Biochemist: The target is UPF0311 protein SAMN05421850_11140, from Alphaproteobacteria.

Target sequence: MDHLKSEFLFEMSAEIEPLQPVGATPAGKRYIAYVRGGTFEGPRLKGRVLPGGGDWVLVRSDRVFQLDVRITLETDDGALIYTTYRGARHGSADVMRRIAAGEPVRADEYYFRTTPYFETGADTYAWLNGIVSVGIGQDRPGGVTYRVHQIL

Starting binder: QDVTVEKSISFGDDDDGTRMFIFELRIDGKLAQAIAYVDVDEDGDDDEEETVTDVVAFDLDGNTTKLRLRLLVEKDDDDPDDVDAKILEVEVLN

Backbone model:
Amino acid sequence: MDHLKSEFLFEMSAEIEPLQPVGATPAGKRYIAYVRGGTFEGPRLKGRVLPGGGDWVLVRSDRVFQLDVRITLETDDGALIYTTYRGARHGSADVMRRIAAGEPVRADEYYFRTTPYFETGADTYAWLNGIVSVGIGQDRPGGVTYRVHQIL
Amino acid sequence: QDVTVEKSISFGDDDDGTRMFIFELRIDGKLAQAIAYVDVDEDGDDDEEETVTDVVAFDLDGNTTKLRLRLLVEKDDDDPDDVDAKILEVEVLN
């Protein structure tokens, strides 16, 4: 039986700035969430999320939050990793209200999935250039935690 | 803690009548933002409803403040998809 295999890569905590609500446009309802920092850690790499990246979110008419993210990771040994991902996020009204209120919400109570891609010139992490991955997101006020898995 | 309301922005709809509102607030003089998801009775006859919701406001430094908001939710007579929410009262929850 063939099913998709994965291996845990790292957990990442991204801290976001207050949203910049562009509002309704011909493309849909847009807001921008700049990243002010964060951390990531896994068995093979760890470090920080650099400020200056962001998420150019589109809220679709079917209530899906469509992510479009560009960030830079810096490993503890100084390598830079350009990280991009798209994603989809949606949940019940109750889940979204609880997130907004700072109430505990587990990652399996809603759908938050991303597709990170990595690009780096650092030899130590060059294997990242050749993989695809999936992230599982978990919202909190002012930030998001992702658990990222490499697809094997 | 002093909390004043700077503005509110309606930002999208839910098929079940839930609306997302973004509130810009000033907490002890510092700009912060809170997001609320509020049920709106789109089939009802009432143009205005009061509701209470709890939110966490966050600022540019990552500081958070738990708030309880009393909202007045208003439907536009000319455009029923144009729903607004105004903060009537704010209570700091720790």
């Amino acid at each position: 039986m063939d099913h998709l295999k994965s291996e845990f890569l790292f957990e990442m905590s991204a801290e976001i700035e207050p949203l910049q609500p562009v509002g309704a446009t011909p493309a849909g309802k847009r807001y921008i969430a700049y990243v002010r920092g964060g951390t990531f850690e896994g068995p093979r790499l760890k470090g920080r999320v650099l400020p200056g990246g962001g998420d150019w979110v589109l809220v679709r008419s079917d209530r899906v939050f469509q992510l479009d993210v560009r960030i830079t990771l810096e490993t503890d040994d100084g390598a830079l990793i350009y990280t991009t991902y798209r994603g989809a996020r949606h949940g019940s009204a109750d889940v979204m209200r609880r997130i907004a209120a700072g109430e505990p919400v587990r990652a399996d109570e809603y759908y938050f999935r991303t597709t990170p891609y990595f690009e780096t010139g650092a030899d130590t992490y060059a294997w990242l250039n050749g993989i695809v991955s999936v992230g599982i997101g978990q919202d909190r006020p002012g930030g998001v935690t992702y658990r990222v898995h490499q697809i094997l | 803690q002093d909390v004043t309301v700077e503005k509110s922005i309606s930002f999208g709809d839910d098929d079940d009548g839930t609306r997302m509102f973004i509130f810009e607030l000033r907490i002890d003089g510092k700009l912060a933002q809170a997001i609320a998801y509020v049920d709106v009775d789109e089939d009802g006859d009432d143009d205005e409803e009061e509701t209470v919701t709890d939110v966490v406001a966050f600022d540019l430094d990552g500081n958070t403040t738990k708030l309880r908001l009393r909202l007045l939710v208003e439907k536009d007579d000319d455009d029923p998809d144009d729903v607004d929410a105004k903060i009537l009262e704010v209570e700091v929850l720790n």

Structural biologist: Every structure and outcome here is computed, not measured in an assay.

Biochemist: How do Y37R, D61E and G62A affect the binder's recognition of the target?

Structural biologist: Predicted recognition suffers badly. In the starting binder, Y37 on strand 3 rests against the target's helical M96, R97 and A100, and the backbone of loop residue D61 hydrogen-bonds to target R36. The variant has no reliable placement, so contacts cannot explain the loss, though arginine beside target R97 could be repelled.

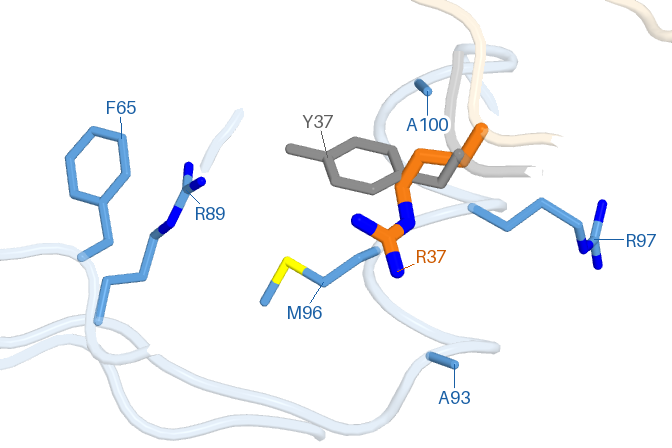
Y37R near target M96, R97 and A100, with the old side chain gray, the new one orange and target residues blue. These views use one predicted model apiece and draw its polar contacts as dashes; the text follows the consensus of the predictions, so the two can differ.

Biochemist: Does the binder bind better with D14Y?

Structural biologist: Yes, it is predicted to, and this becomes the incumbent. On strand 1, aspartate only touches target R63. Tyrosine reaches target F65, A93 and M96, hydrogen-bonds to the G91 backbone, and bonds to R63 through its own backbone. A ring with a polar tip seems to suit this largely nonpolar patch.

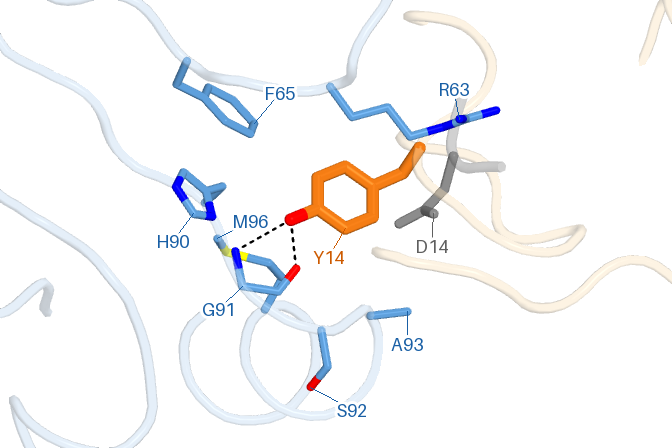
D14Y among target R63, F65, G91, A93 and M96.

Biochemist: Before I order Y14E with L60E, do they hurt binding?

Structural biologist: Yes, predicted binding suffers. Glutamate keeps none of the tyrosine's contacts steadily. In the binder's loop, L60 lies against target E17 and P18, whereas E60 only grazes P18 and R36. Losing the ring and bringing an acid near target E17 may both cost something.

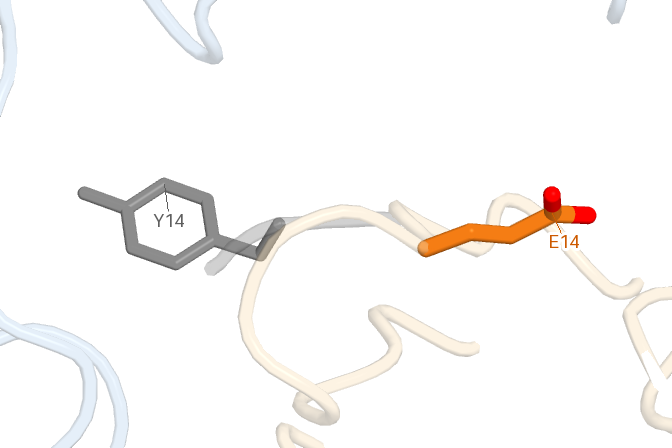
Y14E, with the old binder laid onto the new pose and no target residue close enough to draw.

Biochemist: What do D13Y, Y14K and D61E do to binding?

Structural biologist: Decline, as predicted. The binder's new Y13 reaches target R63 and F65, but K14 merely brushes R63, and E61 loses the backbone bond to target R36. A tyrosine next door apparently cannot make up for these losses.

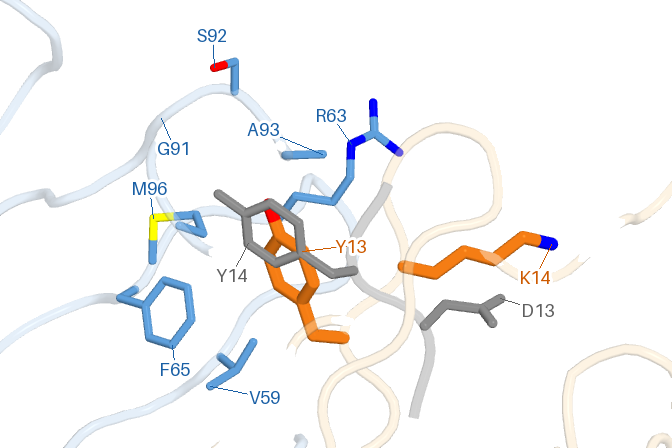
Y14K and D13Y near target R63, F65, A93 and M96.

Biochemist: With I22W, I35Q and L60V, does it bind less well than the incumbent?

Structural biologist: Yes, far less well in the prediction. On strand 2, W22 adds target L19 to its P21 contact, but Q35 on strand 3 leaves L19, and V60 loses target E17. A polar amide may be a poor partner for leucine, though this step isolates no edit.

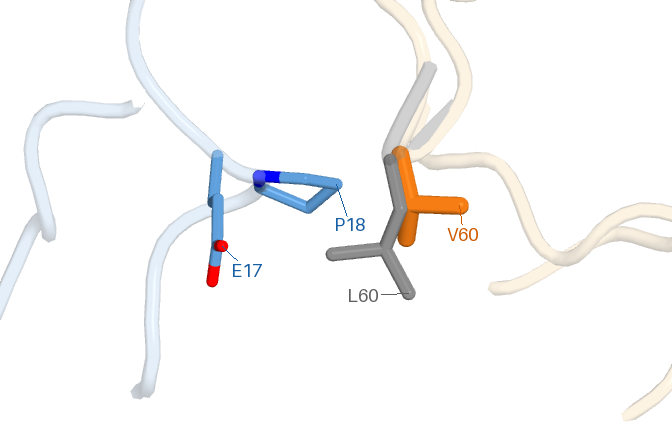
L60V beside target E17 and P18.

Biochemist: Would T18V with F58H make a stronger or weaker binder?

Structural biologist: Stronger, by prediction, and both enter the incumbent. On strand 2, valine keeps threonine's contact with target A93. On strand 4, histidine gives up target E17 but stays against P18 and G142 and adds a hydrogen bond to the I16 backbone, which phenylalanine's ring cannot make. That may help, though the credit cannot be divided.

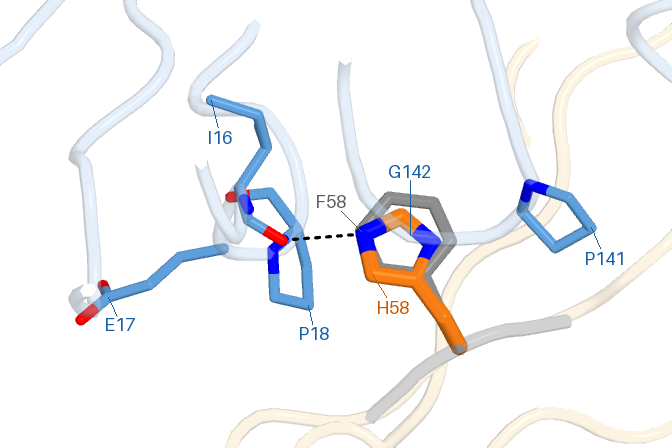
F58H near target I16, E17, P18 and G142.

Biochemist: Could you help me understand what I22L does to recognition?

Structural biologist: Predicted recognition suffers. Both side chains touch target P21, but binder F11 loses target R30 and V59 while gaining a backbone bond to K29, and binder Y14 loses target F65. Isoleucine's branching may support the strand and its neighbours better.

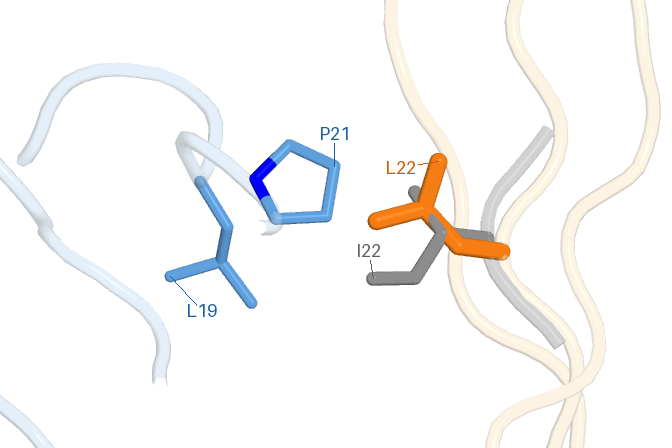
I22L beside target L19 and P21.

Biochemist: Is binding better with F11R, Q33L and L60S?

Structural biologist: No, it is predicted to be much worse. F11 on strand 1 spreads over target P21, G23, K29, R30, Y31 and V59; arginine only skims K29, perhaps repelled by its charge. On strand 3, leucine cannot make Q33's hydrogen bond to the target's L19 backbone, and the small S60 hardly reaches target E17 and P18.

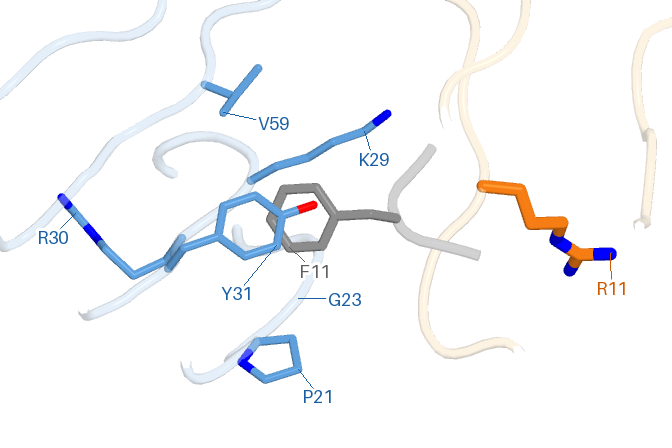
F11R near target P21, K29, R30, Y31 and V59.

Biochemist: Would ordering F11M, D13K and L60K cost me binding?

Structural biologist: No, they are predicted to help, and all join the incumbent. M11 covers less than phenylalanine but keeps target Y31 and makes a backbone bond to K29, while position 13 loses its own. K60 trades target E17 and P18 for a backbone bond to R36, and binder I22 shifts from target P21 to L19 and Y31. These exchanges don't clearly explain the gain.

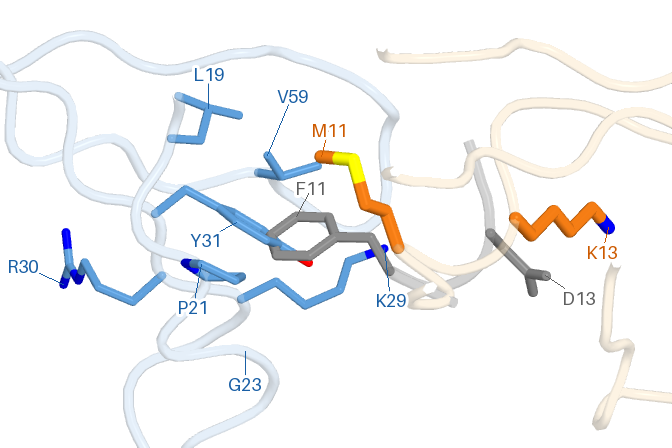
F11M and D13K near target P21, K29 and Y31.

Biochemist: A verdict on the binding consequence of K13R, Q33T and D54A?

Structural biologist: None is predicted, so the incumbent stays. Threonine preserves glutamine's contacts with target P18 and L19, including the hydrogen bond, suggesting that a shorter polar group can serve. Binder positions 13 and 54 have little contact before or after.

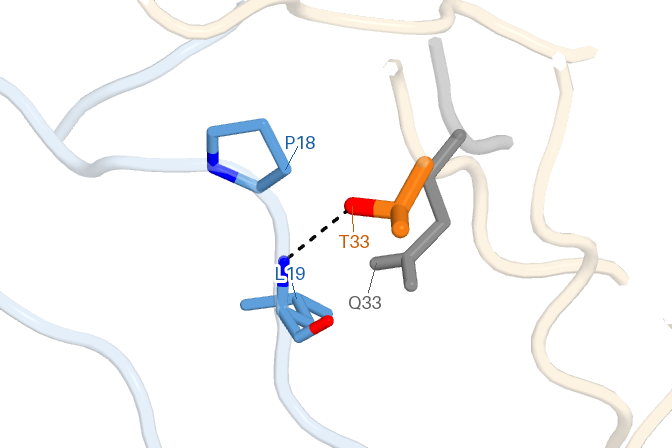
Q33T beside target P18 and L19.

Biochemist: Does the variant with Y14L and I35K fall below the incumbent?

Structural biologist: Yes, its predicted binding is far weaker. Leucine still meets target A93 and M96 but lacks the hydroxyl to bond with G91. Lysine still touches target L19, yet brings positive charge close to target R89. Either could be costly.

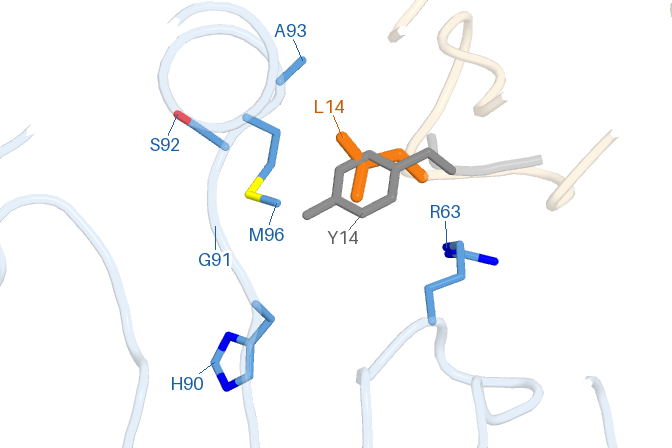
Y14L near target R63, G91, A93 and M96.

Biochemist: Would you call the binder stronger or weaker with Y14F, I35V and D54M?

Structural biologist: Weaker, as modelled. Phenylalanine fills the patch at target R63, F65, A93 and M96, but the G91 bond is gone. The shorter V35 scarcely reaches target L19, and position 54 on strand 4 remains peripheral. The hydroxyl and isoleucine's reach may both matter.

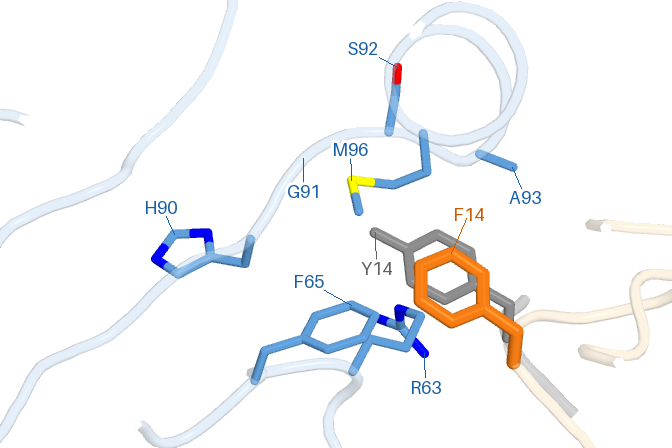
Y14F among target R63, F65, G91, A93 and M96.

Biochemist: What happens to recognition with H58N and D59L?

Structural biologist: It suffers greatly in the prediction. Asparagine keeps target P18 but loses G142 and the bond to I16, so polarity alone seems insufficient. Position 59 stays marginal, while binder D15 loses its salt bridge with target R63.

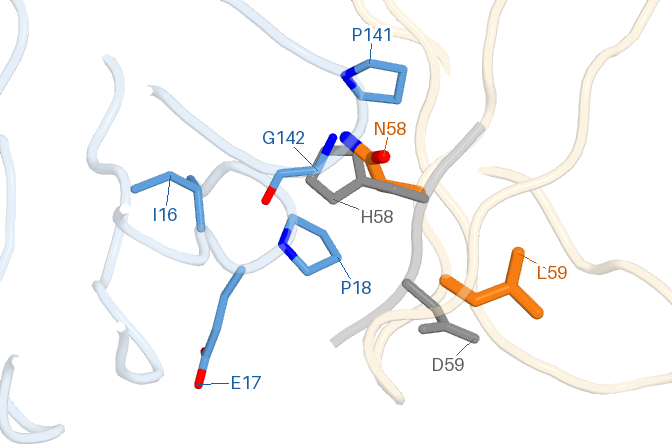
H58N and D59L near target I16, P18 and G142.

Biochemist: Does D61G improve binding?

Structural biologist: No, predicted binding is about the same, and the incumbent stands. Both residues only brush target R36, so this loop side chain appears dispensable.

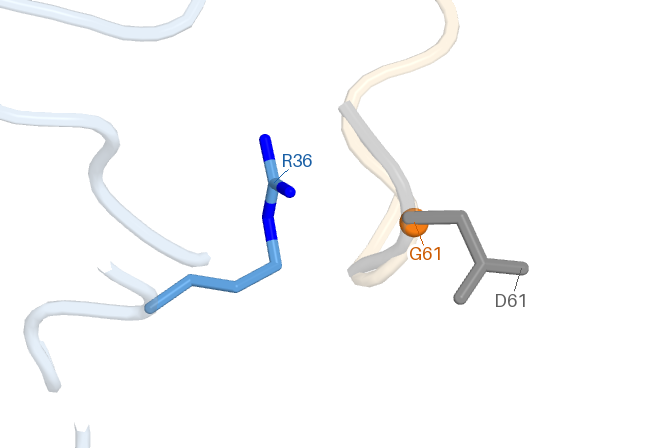
D61G beside target R36.

Biochemist: Before D15Q, V18M and H58T go on the order sheet, do they harm binding?

Structural biologist: Yes, predicted binding drops. On strand 1, glutamine replaces the salt bridge to target R63 with a hydrogen bond. M18 still touches target A93, but T58 loses the I16 bond and hardly meets P18 or G142. The lost charge and the lost ring are both plausible causes.

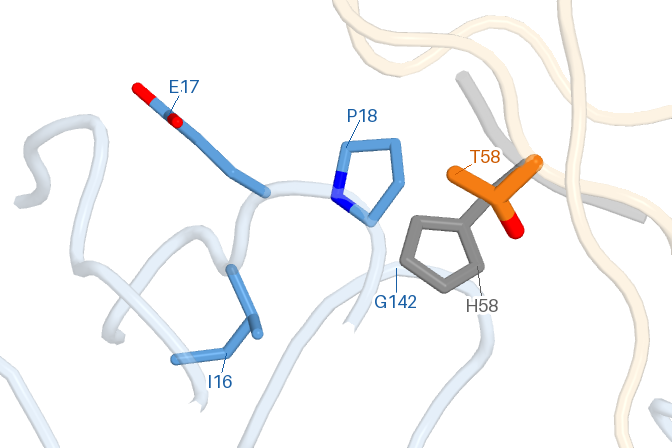
H58T near target I16, P18 and G142.

Biochemist: And the effect of S10I on binding?

Structural biologist: None, by prediction, and it is not kept. Either side chain on strand 1 only grazes target Y31, so extra nonpolar bulk seems to have little to cover.

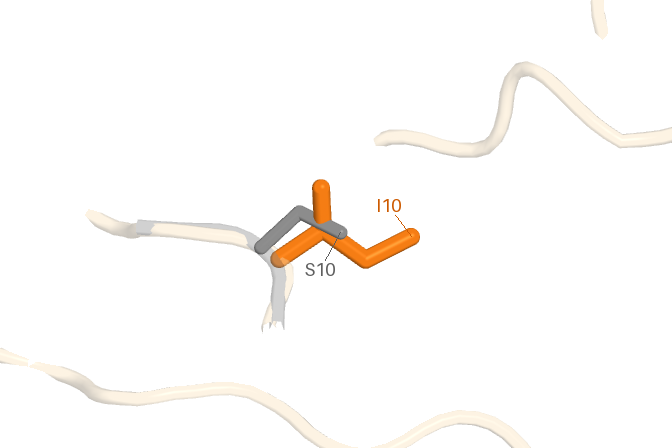
S10I, with no target residue close enough to draw.

Biochemist: Which design is best overall?

Structural biologist: The one carrying F11M, D13K, D14Y, T18V, F58H and L60K. It is predicted to bind far better than the start, with a confidently modelled interface.

Its sequence: QDVTVEKSISMGKYDDGVRMFIFELRIDGKLAQAIAYVDVDEDGDDDEEETVTDVVAHDKDGNTTKLRLRLLVEKDDDDPDDVDAKILEVEVLN

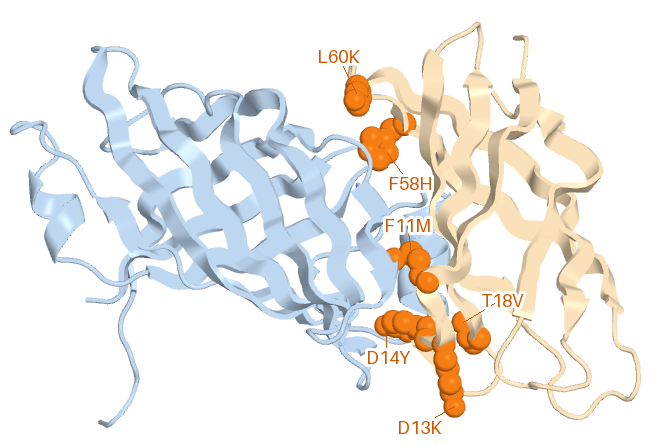
The final complex, with the target pale blue, the binder pale orange and side chains that differ from the start as orange spheres.

Biochemist: What does this target want from a binder?

Structural biologist: The predictions favor tyrosine at binder position 14, covering target A93 and M96 and bonding to G91; that is the one gain traced to a single edit. They also favor histidine at 58 to reach the target's I16 backbone, isoleucines at 22 and 35 against target L19, a hydrogen-bonding side chain at 33, and methionine at 11 against target Y31.

The best design also holds binder V18 and Y37 against the target's helix, pairs binder D15 and D39 with target R63 and R97, and uses the backbones of binder V56 and K60 to bond with target A100 and R36. Binder positions 10, 13, 54 and 61 look more tolerant.

The predictions argue against leucine at binder position 22. They also discourage replacing Y14, shrinking H58, shortening I35 or making it polar, and placing positive charge at 11, 35 or 37, though those warnings come from combined edits.